Designing a minibinder against a bacterial Pif1-like helicase domain

The chemical problem at this site is to satisfy several kinds of surface at once. There is backbone that can accept a partner strand, there is a greasy patch to cover, and around them lie acidic and basic side chains that are costly to bury without a partner. The target is a bacterial DNA helicase Pif1-like DEAD-box helicase domain-containing protein, possibly just one domain of it, and the binder has 64 residues.

The target sequence: MLVIKLAVDKIIRRTHRRDDDKPWLLSYYLPMRAPNVPLKKLDLNPLFKKALHLMEESDKNVLVTGRAGTGKSTLLEHFRSITRKETVVLAPTGVAAVNVSGQTIHSFFRFSPNMTTVNIKRVANPVYAKIDAIVIDEISMVRADLLDCVDNFLRMNGRTKGVPFGGIQMIFIGDLY

The starting binder, our first baseline: MERIRILAADDPDEREAFRRFLRDLLEARERGDPERIRAVYRENLGTEPDPEEMSSYAYRRRRR

The two are predicted to dock like this:
């Protein structure tokens, strides 16, 4: 049985329903536009709380999608302020990294500009095995081959060898459509 | 009004499928290949992207 098919079934059912208790794909309605929306207002949204729960209280890989410059940035800011996880926030460009007070993907992994999967090696730095979660913001600007490099690197240097992203919780944020 | 969609992957098989979906979608976007984007959706999600999703993707590619 295809694992993806189960996730797709939940997506199809989600568009048919407004039940926020369902786990996999959630449609989220965010009425706020202010960049510094108080956390108290955001706590009134059950889907926002569900997203935070998945990010903080689980080790599930998560993709958060939606239009740019909205609740996604506020969600990330709130998660970062409350999380107790060893979390790294990454972005594909220097400008995007500054906007989230994070690092570029290349800087964190010490990738050369022309890195490919054939260049991935074991490294002595223990930090990559100690990370609980990695956030990649602006996922839509990440090239597929760079994502392959991150995955291969973490399979080799992450918490658990040979599994997707080294068994580290991946939180991808961006517009994939 | 704005929407946020969340996909979550739990066990190792879901995580591998999730990774493959994301990787293939990013590659199709890089190539500017809307038929491949639709195929990736069908193969992995059992649906097609709605017209608004495709329009957003095409608009972004042309700006680049």
């Amino acid at each position: 049985m295809l694992v993806i098919k189960l996730a797709v079934d939940k997506i199809i059912r989600r568009t048919h329903r407004r039940d926020d208790d369902k786990p996999w794909l959630l449609s989220y309605y965010l009425p706020m536009r202010a960049p510094n929306v108080p956390l108290k207002k955001l706590d009134l949204n059950p889907l926002f709380k569900k997203a935070l729960h998945l990010m903080e209280e689980s080790d599930k890989n998560v993709l958060v999608t939606g239009r740019a410059g909205t609740g996604k940035s506020t969600l990330l800011e709130h998660f970062r302020s409350i999380t107790r996880k060893e979390t790294v926030v990454l972005a594909p460009t220097g400008v995007a990294a500054v906007n989230v007070s994070g690092q570029t993907i290349h800087s964190f992994f010490r990738f050369s500009p022309n890195m490919t999967t054939v260049n991935i090696k074991r490294v002595a730095n223990p930090v990559y095995a100690k990370i609980d979660a990695i956030v990649i913001d602006e996922i839509s600007m990440v090239r597929a081959d760079l994502l392959d490099c991150v995955d291969n690197f973490l399979r080799m240097n992450g918490r658990t060898k040979g599994v997707p992203f080294g068994g580290i919780q991946m939180i991808f944020i961006g517009d994939l459509y | 009004m704005e929407r946020i969609r969340i996909l979550a992957a739990d066990d190792p098989d879901e995580r591998e499928a999730f990774r493959r979906f994301l990787r293939d979608l990013l590659e199709a976007r890089e190539r500017g290949d809307p038929e491949r984007i639709r195929a990736v959706y069908r193969e992995n999600l059992g649906t097609e992207p709605d017209p608004e999703e495709m329009s957003s993707y095409a608009y972004r590619r042309r700006r680049r």

All structures here are predicted, and each effect comes from comparing modelled interfaces, with nothing measured in the laboratory. The binder starts with a short strand paired against the target and its first helix lying across the greasy patch. Every substitution is in the binder, and each design is made from the baseline, the best design up to that point.

1. We begin with p.Glu27Pro, and predicted affinity decreases. The binder's Glu27, in the first helix, only grazes target Ala144, whereas proline rests against it. But the binder shifts: its Leu22 leaves target Ile139 and Leu147, and its Leu25 leaves target Leu176. Proline cannot donate a backbone hydrogen bond, so it may distort the helix that presents those leucines.

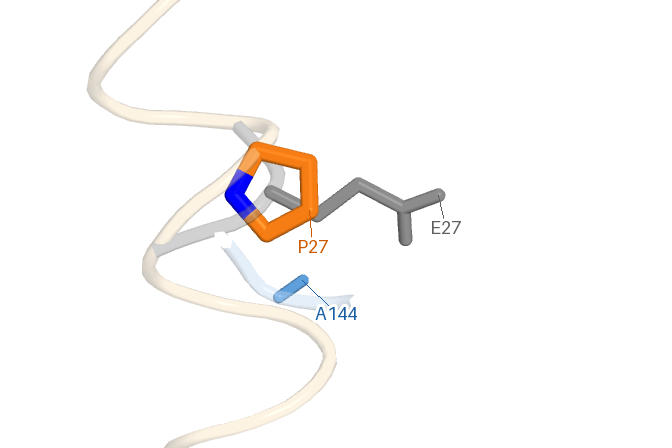
The p.Glu27Pro substitution beside target Ala144, with the old side chain in gray, the new one in orange and target residues in blue. Here and below, any dashes link polar atoms that lie close in one sampled model; only those that persist from model to model count as bonds in the text.

2. With p.Ser56Thr, in the third helix, the modelled interaction is essentially unchanged. Serine just brushes target Tyr177; threonine lies against that ring and hydrogen-bonds to target Arg67. Such contacts may be too peripheral to matter, and we keep the baseline.

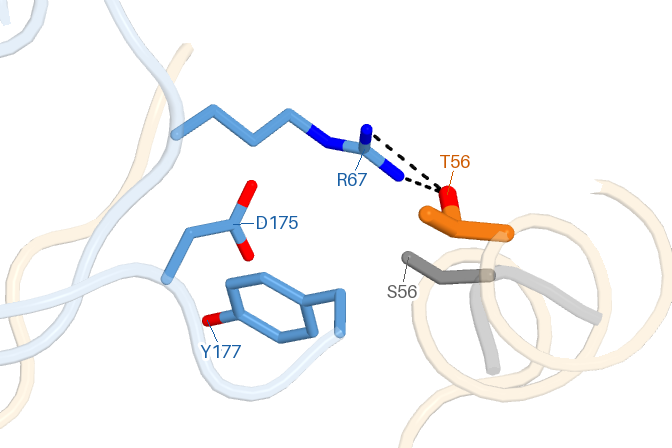
The p.Ser56Thr substitution with target Arg67, Asp175 and Tyr177.

3. The combination of p.Leu7Gln, p.Glu14Ile, p.Leu45Ile and p.Glu53Lys is computed to be strongly unfavorable. In the binder's strand, Leu7 covers target Leu25 and Leu63 and pairs with the Leu63 backbone, while glutamine holds no lasting contact. The binder moves, its positions 14 and 53 give up target Val3 and Tyr177, and its Ile45 finds target Leu25. A polar amide facing leucines is a plausible culprit, though this design cannot separate the substitutions.

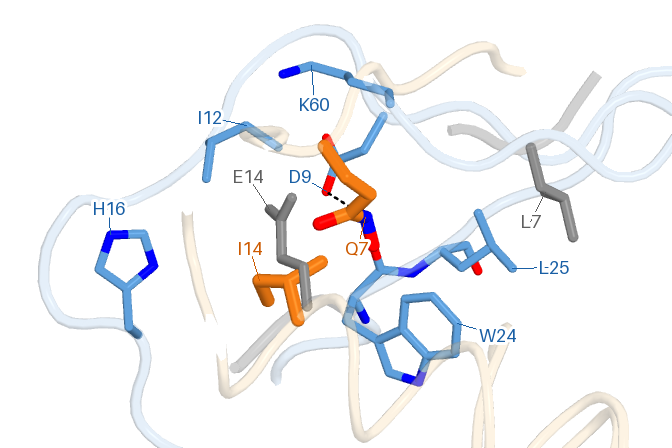
The p.Leu7Gln and p.Glu14Ile substitutions, with the old binder laid onto the new pose, among target residues including Trp24, Leu25 and Lys60.

4. Next is p.Arg3Gln, which leaves predicted affinity about where it was. Arginine in the binder's opening loop sits near the like charge of target Arg18. Glutamine removes that pairing and only skims target residues such as Tyr29 and Thr70. Any repulsion was probably mild in so flexible a region, and the baseline stands.

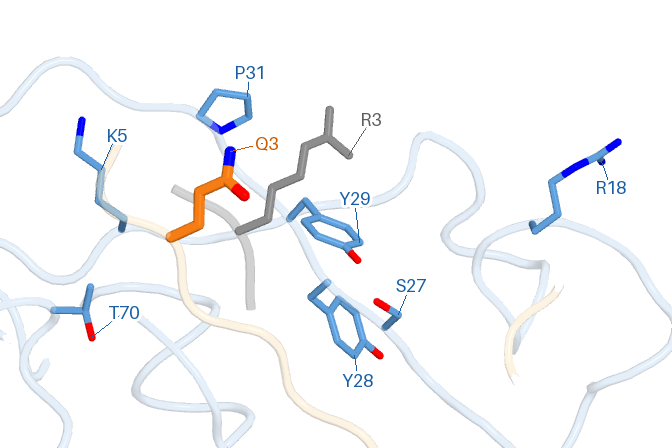
The p.Arg3Gln substitution near target Arg18, Tyr29 and Thr70.

5. For p.Tyr41Phe, the computed effect is neutral. Neither ring, in the second helix, keeps a steady hold on the target, so the hydroxyl seems dispensable in this pose. Elsewhere, binder Asp10 loses its salt bridge to target Lys60 and some packing appears, with no net benefit. Tyrosine stays.

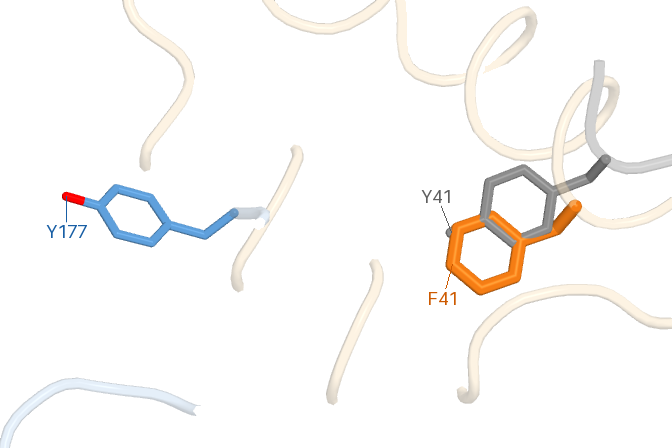
The p.Tyr41Phe substitution near target Tyr177.

6. When p.Ile6Trp, p.Leu7Tyr, p.Glu14Met and p.Arg64Leu come together, the modelled interaction gets much weaker. Tryptophan reaches target Lys50 and Leu54, but loses isoleucine's contact with target Ala51 and its backbone bond to target Leu26. Tyrosine keeps target Leu63 and drops target Leu25, while neither Met14 nor Leu64 of the binder engages. Adjacent bulky rings may crowd the strand and displace the binder, but neither is tested alone.

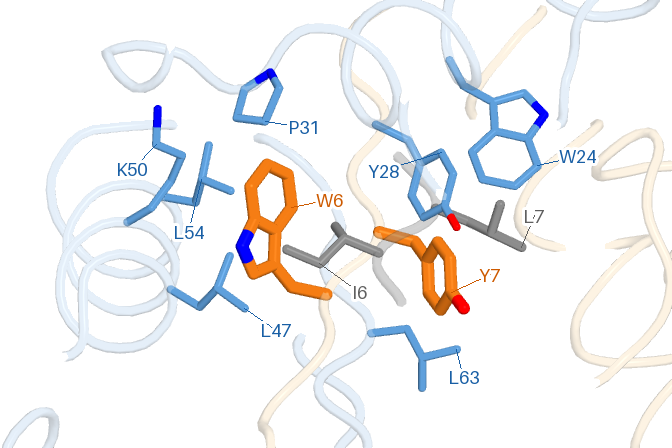
The p.Ile6Trp and p.Leu7Tyr substitutions among target residues including Lys50, Leu54 and Leu63.

7. The substitution p.Arg5Val makes little difference to predicted affinity. Both residues bond to target Thr65 through the backbone, which would explain the tolerance. Valine adds packing on that threonine, while in the shifted pose binder Glu53 leaves target Tyr177. The baseline is retained.

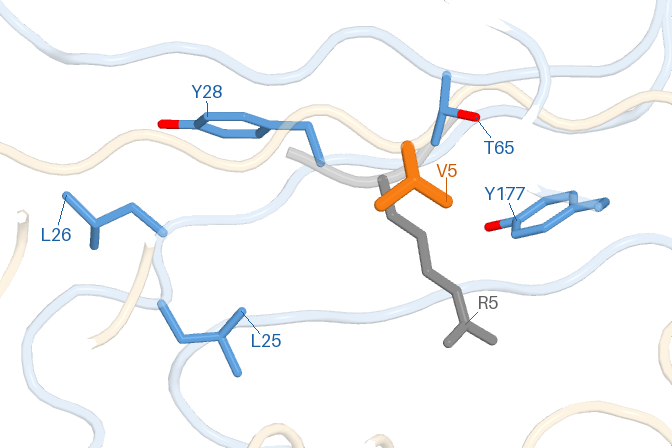
The p.Arg5Val substitution with target Leu25, Thr65 and Tyr177.

8. Lengthening a loop acid with p.Asp11Glu is computed to be roughly neutral. Aspartate has no stable partner, whereas glutamate reaches target Arg14 and forms a salt bridge. The new ion pair may barely repay the cost of displacing water, and we do not carry it forward.

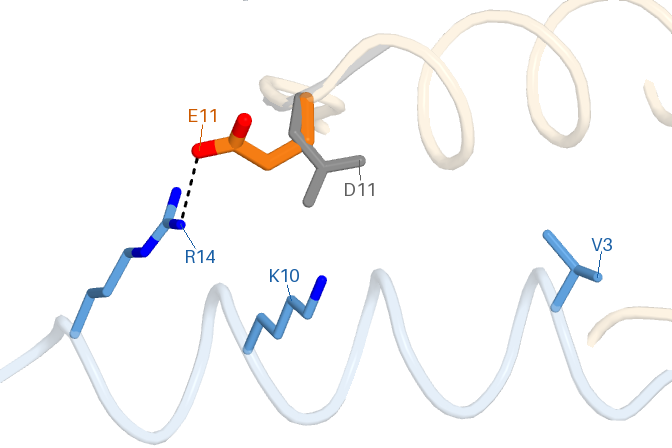
The p.Asp11Glu substitution with target Val3, Lys10 and Arg14.

9. With p.Ile6Leu, the modelled interaction holds steady. Leucine keeps the strand's contact with target Ala51 and adds target Lys50 and Leu54, but the backbone bond to target Leu26 disappears. This looks like an even trade between similar aliphatic side chains, and isoleucine stays.

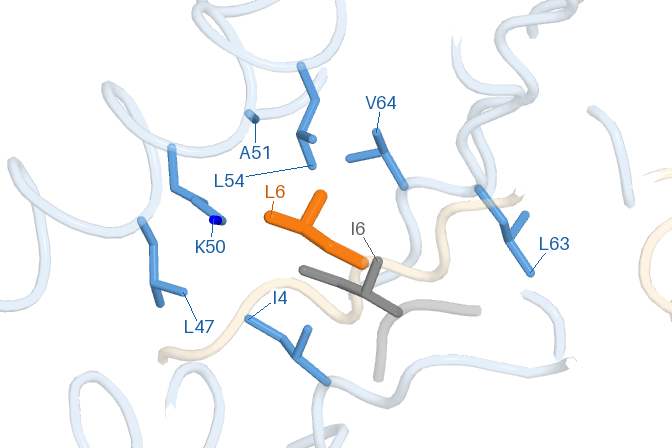
The p.Ile6Leu substitution among target residues including Lys50, Ala51 and Leu54.

10. Now take p.Ala8Met, p.Leu22Tyr, p.Leu25Ile and p.Glu43Lys: predicted affinity decreases sharply. No reliable complex emerges, so we can read only the old contacts. The binder's Ala8 sits against target Leu54 and Lys60, its Leu22 among target Ile139, Leu147, Phe172 and Leu176, and its Leu25 on target Leu176; its Glu43 has no regular partner. Larger side chains at 8 or 22 may not fit, but the cause is unresolved.

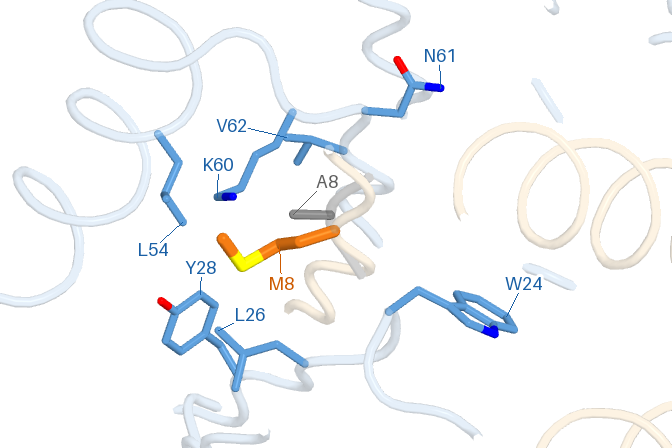
The p.Ala8Met substitution with target residues including Trp24, Leu54 and Lys60.

11. In the third helix, p.Arg60Ser has no appreciable computed effect. Arginine scarcely reaches target Ser140, and serine has no consistent contact. Binder Glu53 gains a hydrogen bond to target Tyr177, but position 60 itself appears to contribute little, and the baseline remains.

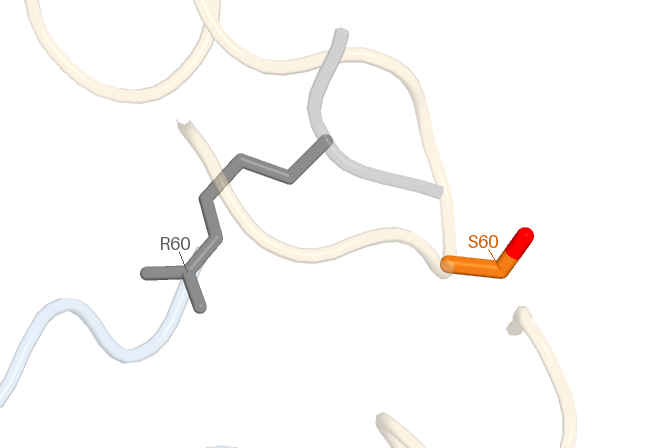
The p.Arg60Ser substitution, with the old binder laid onto the new pose and no target residue near enough to draw.

12. On its own, p.Leu22Asn is computed to be highly unfavorable. Leucine here occupies the hollow formed by target Ile139, Leu147, Phe172 and Leu176; with asparagine, the binder cannot be placed with any certainty. A short amide would fill that space poorly and find few hydrogen-bond partners. This suggests a hydrophobic anchor, and fits the result of design 10, which put a large, hydroxyl-bearing ring here.

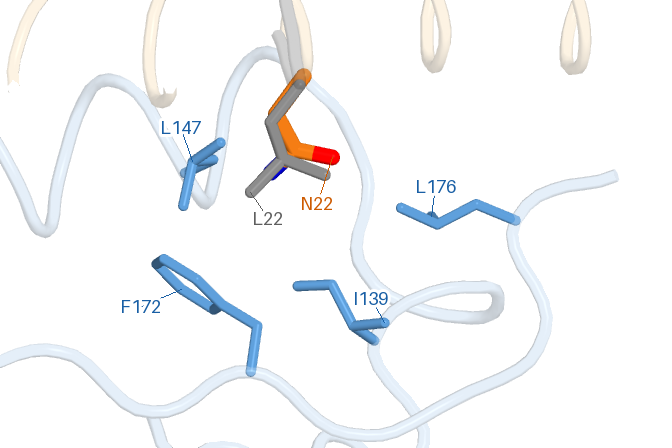
The p.Leu22Asn substitution, laid onto the baseline's pose, with target Ile139, Leu147, Phe172 and Leu176.

13. Back in the strand, we make p.Leu7Ile, and the modelled interaction gets stronger. Isoleucine preserves the contacts with target Leu25 and Leu63, including the backbone bond, and adds target Ser27. As the pose adjusts, binder Ile4 pairs with the backbone of target Leu30 and binder Arg5 hydrogen-bonds to target Tyr29, although binder Arg29 releases target Leu176. Beta-branching favors strands, so isoleucine may steady this segment while keeping an aliphatic character that glutamine and tyrosine lack. This becomes the baseline.

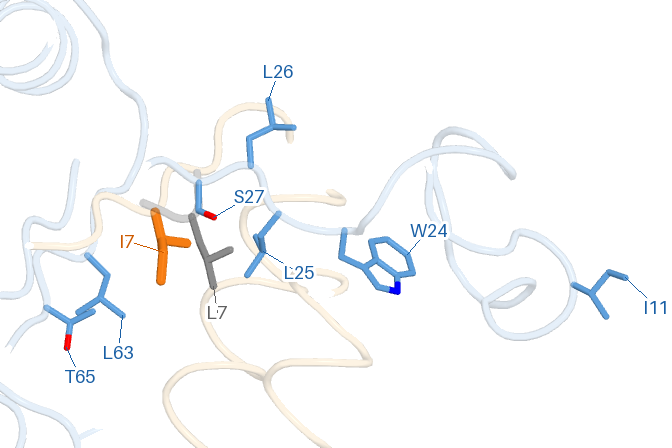
The p.Leu7Ile substitution among target residues including Leu25, Ser27 and Leu63.

14. Adding p.Glu2Asn, p.Arg5Asp, p.Arg15Leu and p.Tyr41Asp makes predicted affinity decrease steeply. In the binder, position 2 loses a salt bridge to target Arg67, and position 5 gives up target Ser27 and Tyr29, though it now bonds to target Tyr177. Leucine at 15 still packs but cannot reproduce arginine's hydrogen bonds to target Asp59 and Asn61, and position 41 loses its own bond to target Tyr177. The polar losses may add up, but we cannot apportion them, and the baseline stands.

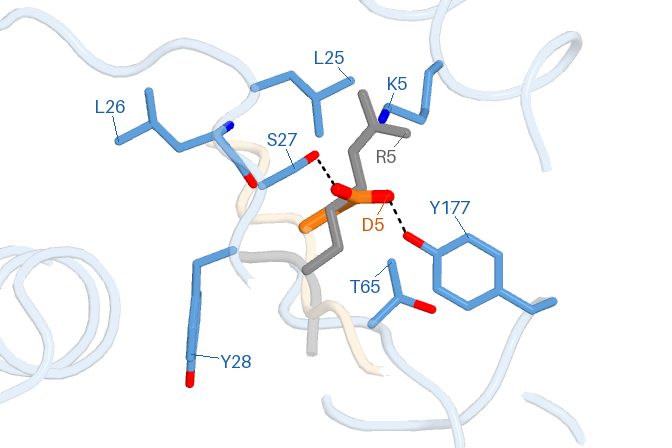
The p.Arg5Asp substitution with target residues including Ser27, Thr65 and Tyr177.

15. The set p.Glu2Ser, p.Arg3Glu, p.Ala8Val and p.Phe18Met is computed to be favorable. The binder's opening residues loosen their grip, losing target Arg67, Tyr29, Leu30 and Met32. At position 8, valine trades a backbone bond to target Leu26 for packing on the target's Val8 and Lys60. Methionine, in the first helix, drops target Leu25 but keeps phenylalanine's place on target Asn61, Val62, Leu63 and Phe172, and binder Phe21 and Leu22 also settle onto target Leu63. A flexible methionine and a strand-favoring valine may allow a closer fit, though the credit belongs to the group. All four enter the baseline.

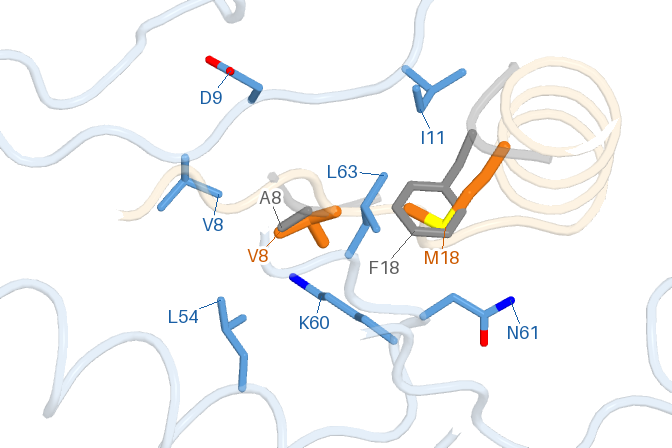
The p.Phe18Met and p.Ala8Val substitutions with target residues including Val8, Lys60, Asn61 and Leu63.

16. With p.Asp10Thr, p.Arg15Lys, p.Phe21Gln and p.Glu30Lys, the modelled interaction gets weaker. Threonine removes a like charge near target Asp59, but lysine at 15 loses the salt bridge to it. Glutamine abandons phenylalanine's packing on target Leu63 and Leu176, and lysine at 30 lets go of target Arg143 and Ala144. Lost hydrophobic cover and a positive charge beside an arginine are both plausible causes. We keep the baseline.

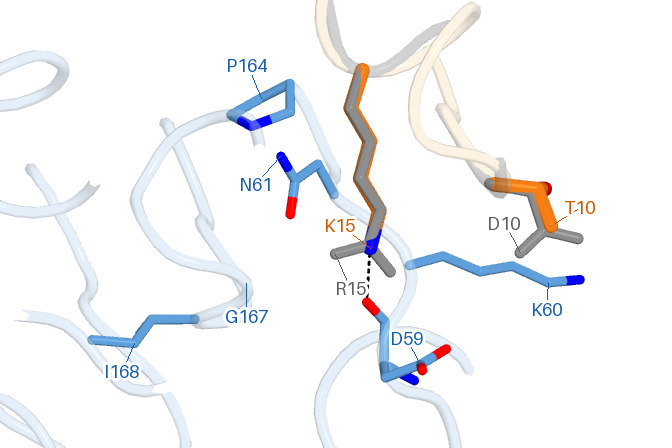
The p.Arg15Lys and p.Asp10Thr substitutions with target residues including Asp59, Lys60, Asn61 and Pro164.

17. Combining p.Arg5Asn, p.Arg15Lys, p.Tyr41His and p.Leu45Ile leaves predicted affinity much the same. The binder's salt bridges to target Asp9 and Asp59 go, yet its positions 5 and 15 still bond to the target's backbone. Histidine keeps tyrosine's packing on target Tyr177 and adds a hydrogen bond, while position 45 hardly participates before or after. Lysine at 15 is tolerated in this company, hinting that the loss in design 16 arose elsewhere. The baseline is unchanged.

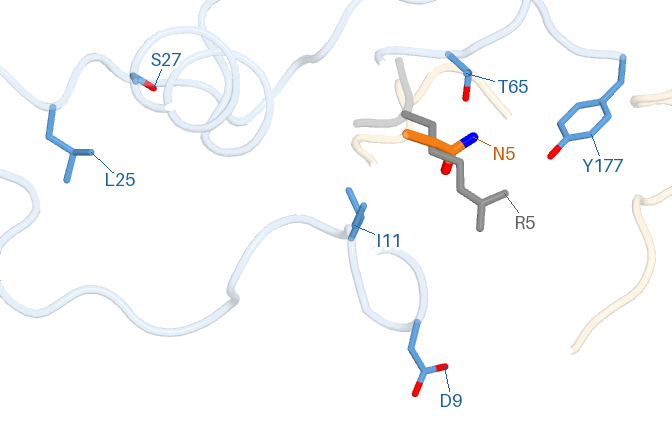
The p.Arg5Asn substitution with target residues including Asp9, Thr65 and Tyr177.

18. For p.Glu14Arg, p.Glu16Met, p.Leu26Phe and p.Tyr41Trp, the computed effect is unfavorable. Arginine only grazes target Pro164, and methionine packs there at the expense of glutamate's salt bridge to target Arg155. Phenylalanine gives up target Ser140 and reaches target Ile139 and Leu147, while tryptophan moves from target Tyr177 to Leu176. Binder Leu22 comes off target Leu63, so the larger rings may unseat the helix, although the lost ion pair could also matter. None is kept.

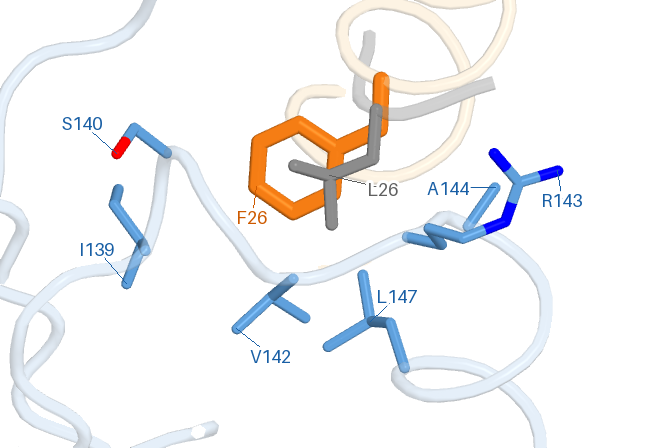
The p.Leu26Phe substitution among target residues including Ile139, Ser140, Ala144 and Leu147.

The best design overall is design 15, which carries p.Glu2Ser, p.Arg3Glu, p.Leu7Ile, p.Ala8Val and p.Phe18Met. Its predicted affinity exceeds that of the starting binder, and its interface is modelled with confidence.

Its sequence: MSEIRIIVADDPDEREAMRRFLRDLLEARERGDPERIRAVYRENLGTEPDPEEMSSYAYRRRRR

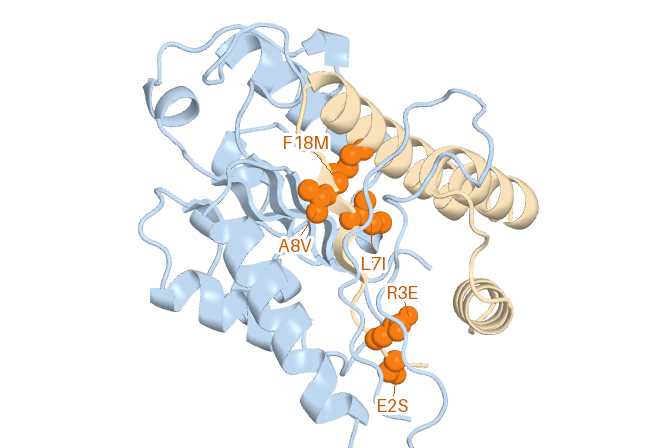
The final complex, with the target in pale blue, the binder in pale orange and the side chains that differ from the start as orange spheres.

So what does this target want? The predictions favor a binder strand that pairs with target Asn61, Leu63 and Thr65 and carries modest aliphatic side chains at 6 to 8, with isoleucine at 7 the best-supported choice. Alongside it, they favor a helix whose Met18, Phe21, Leu22 and Leu25 cover the patch around target Leu63, Phe172 and Leu176, with its Leu26 beside target Ala144. Leucine at 22 has the clearest evidence of being essential.

Around that core, the best model pairs binder Glu16 with target Arg155, binder Arg19 and Arg23 with target Asp148, and binder Arg15 with target Asp59, although none of these is tested alone. Extra polar contacts at the edge bring little computed gain. The predictions argue against proline in the first helix and a polar residue at 22, and, less certainly because they come in groups, against polar residues at 7 or 21 and bulky rings in the strand or at 22 and 26.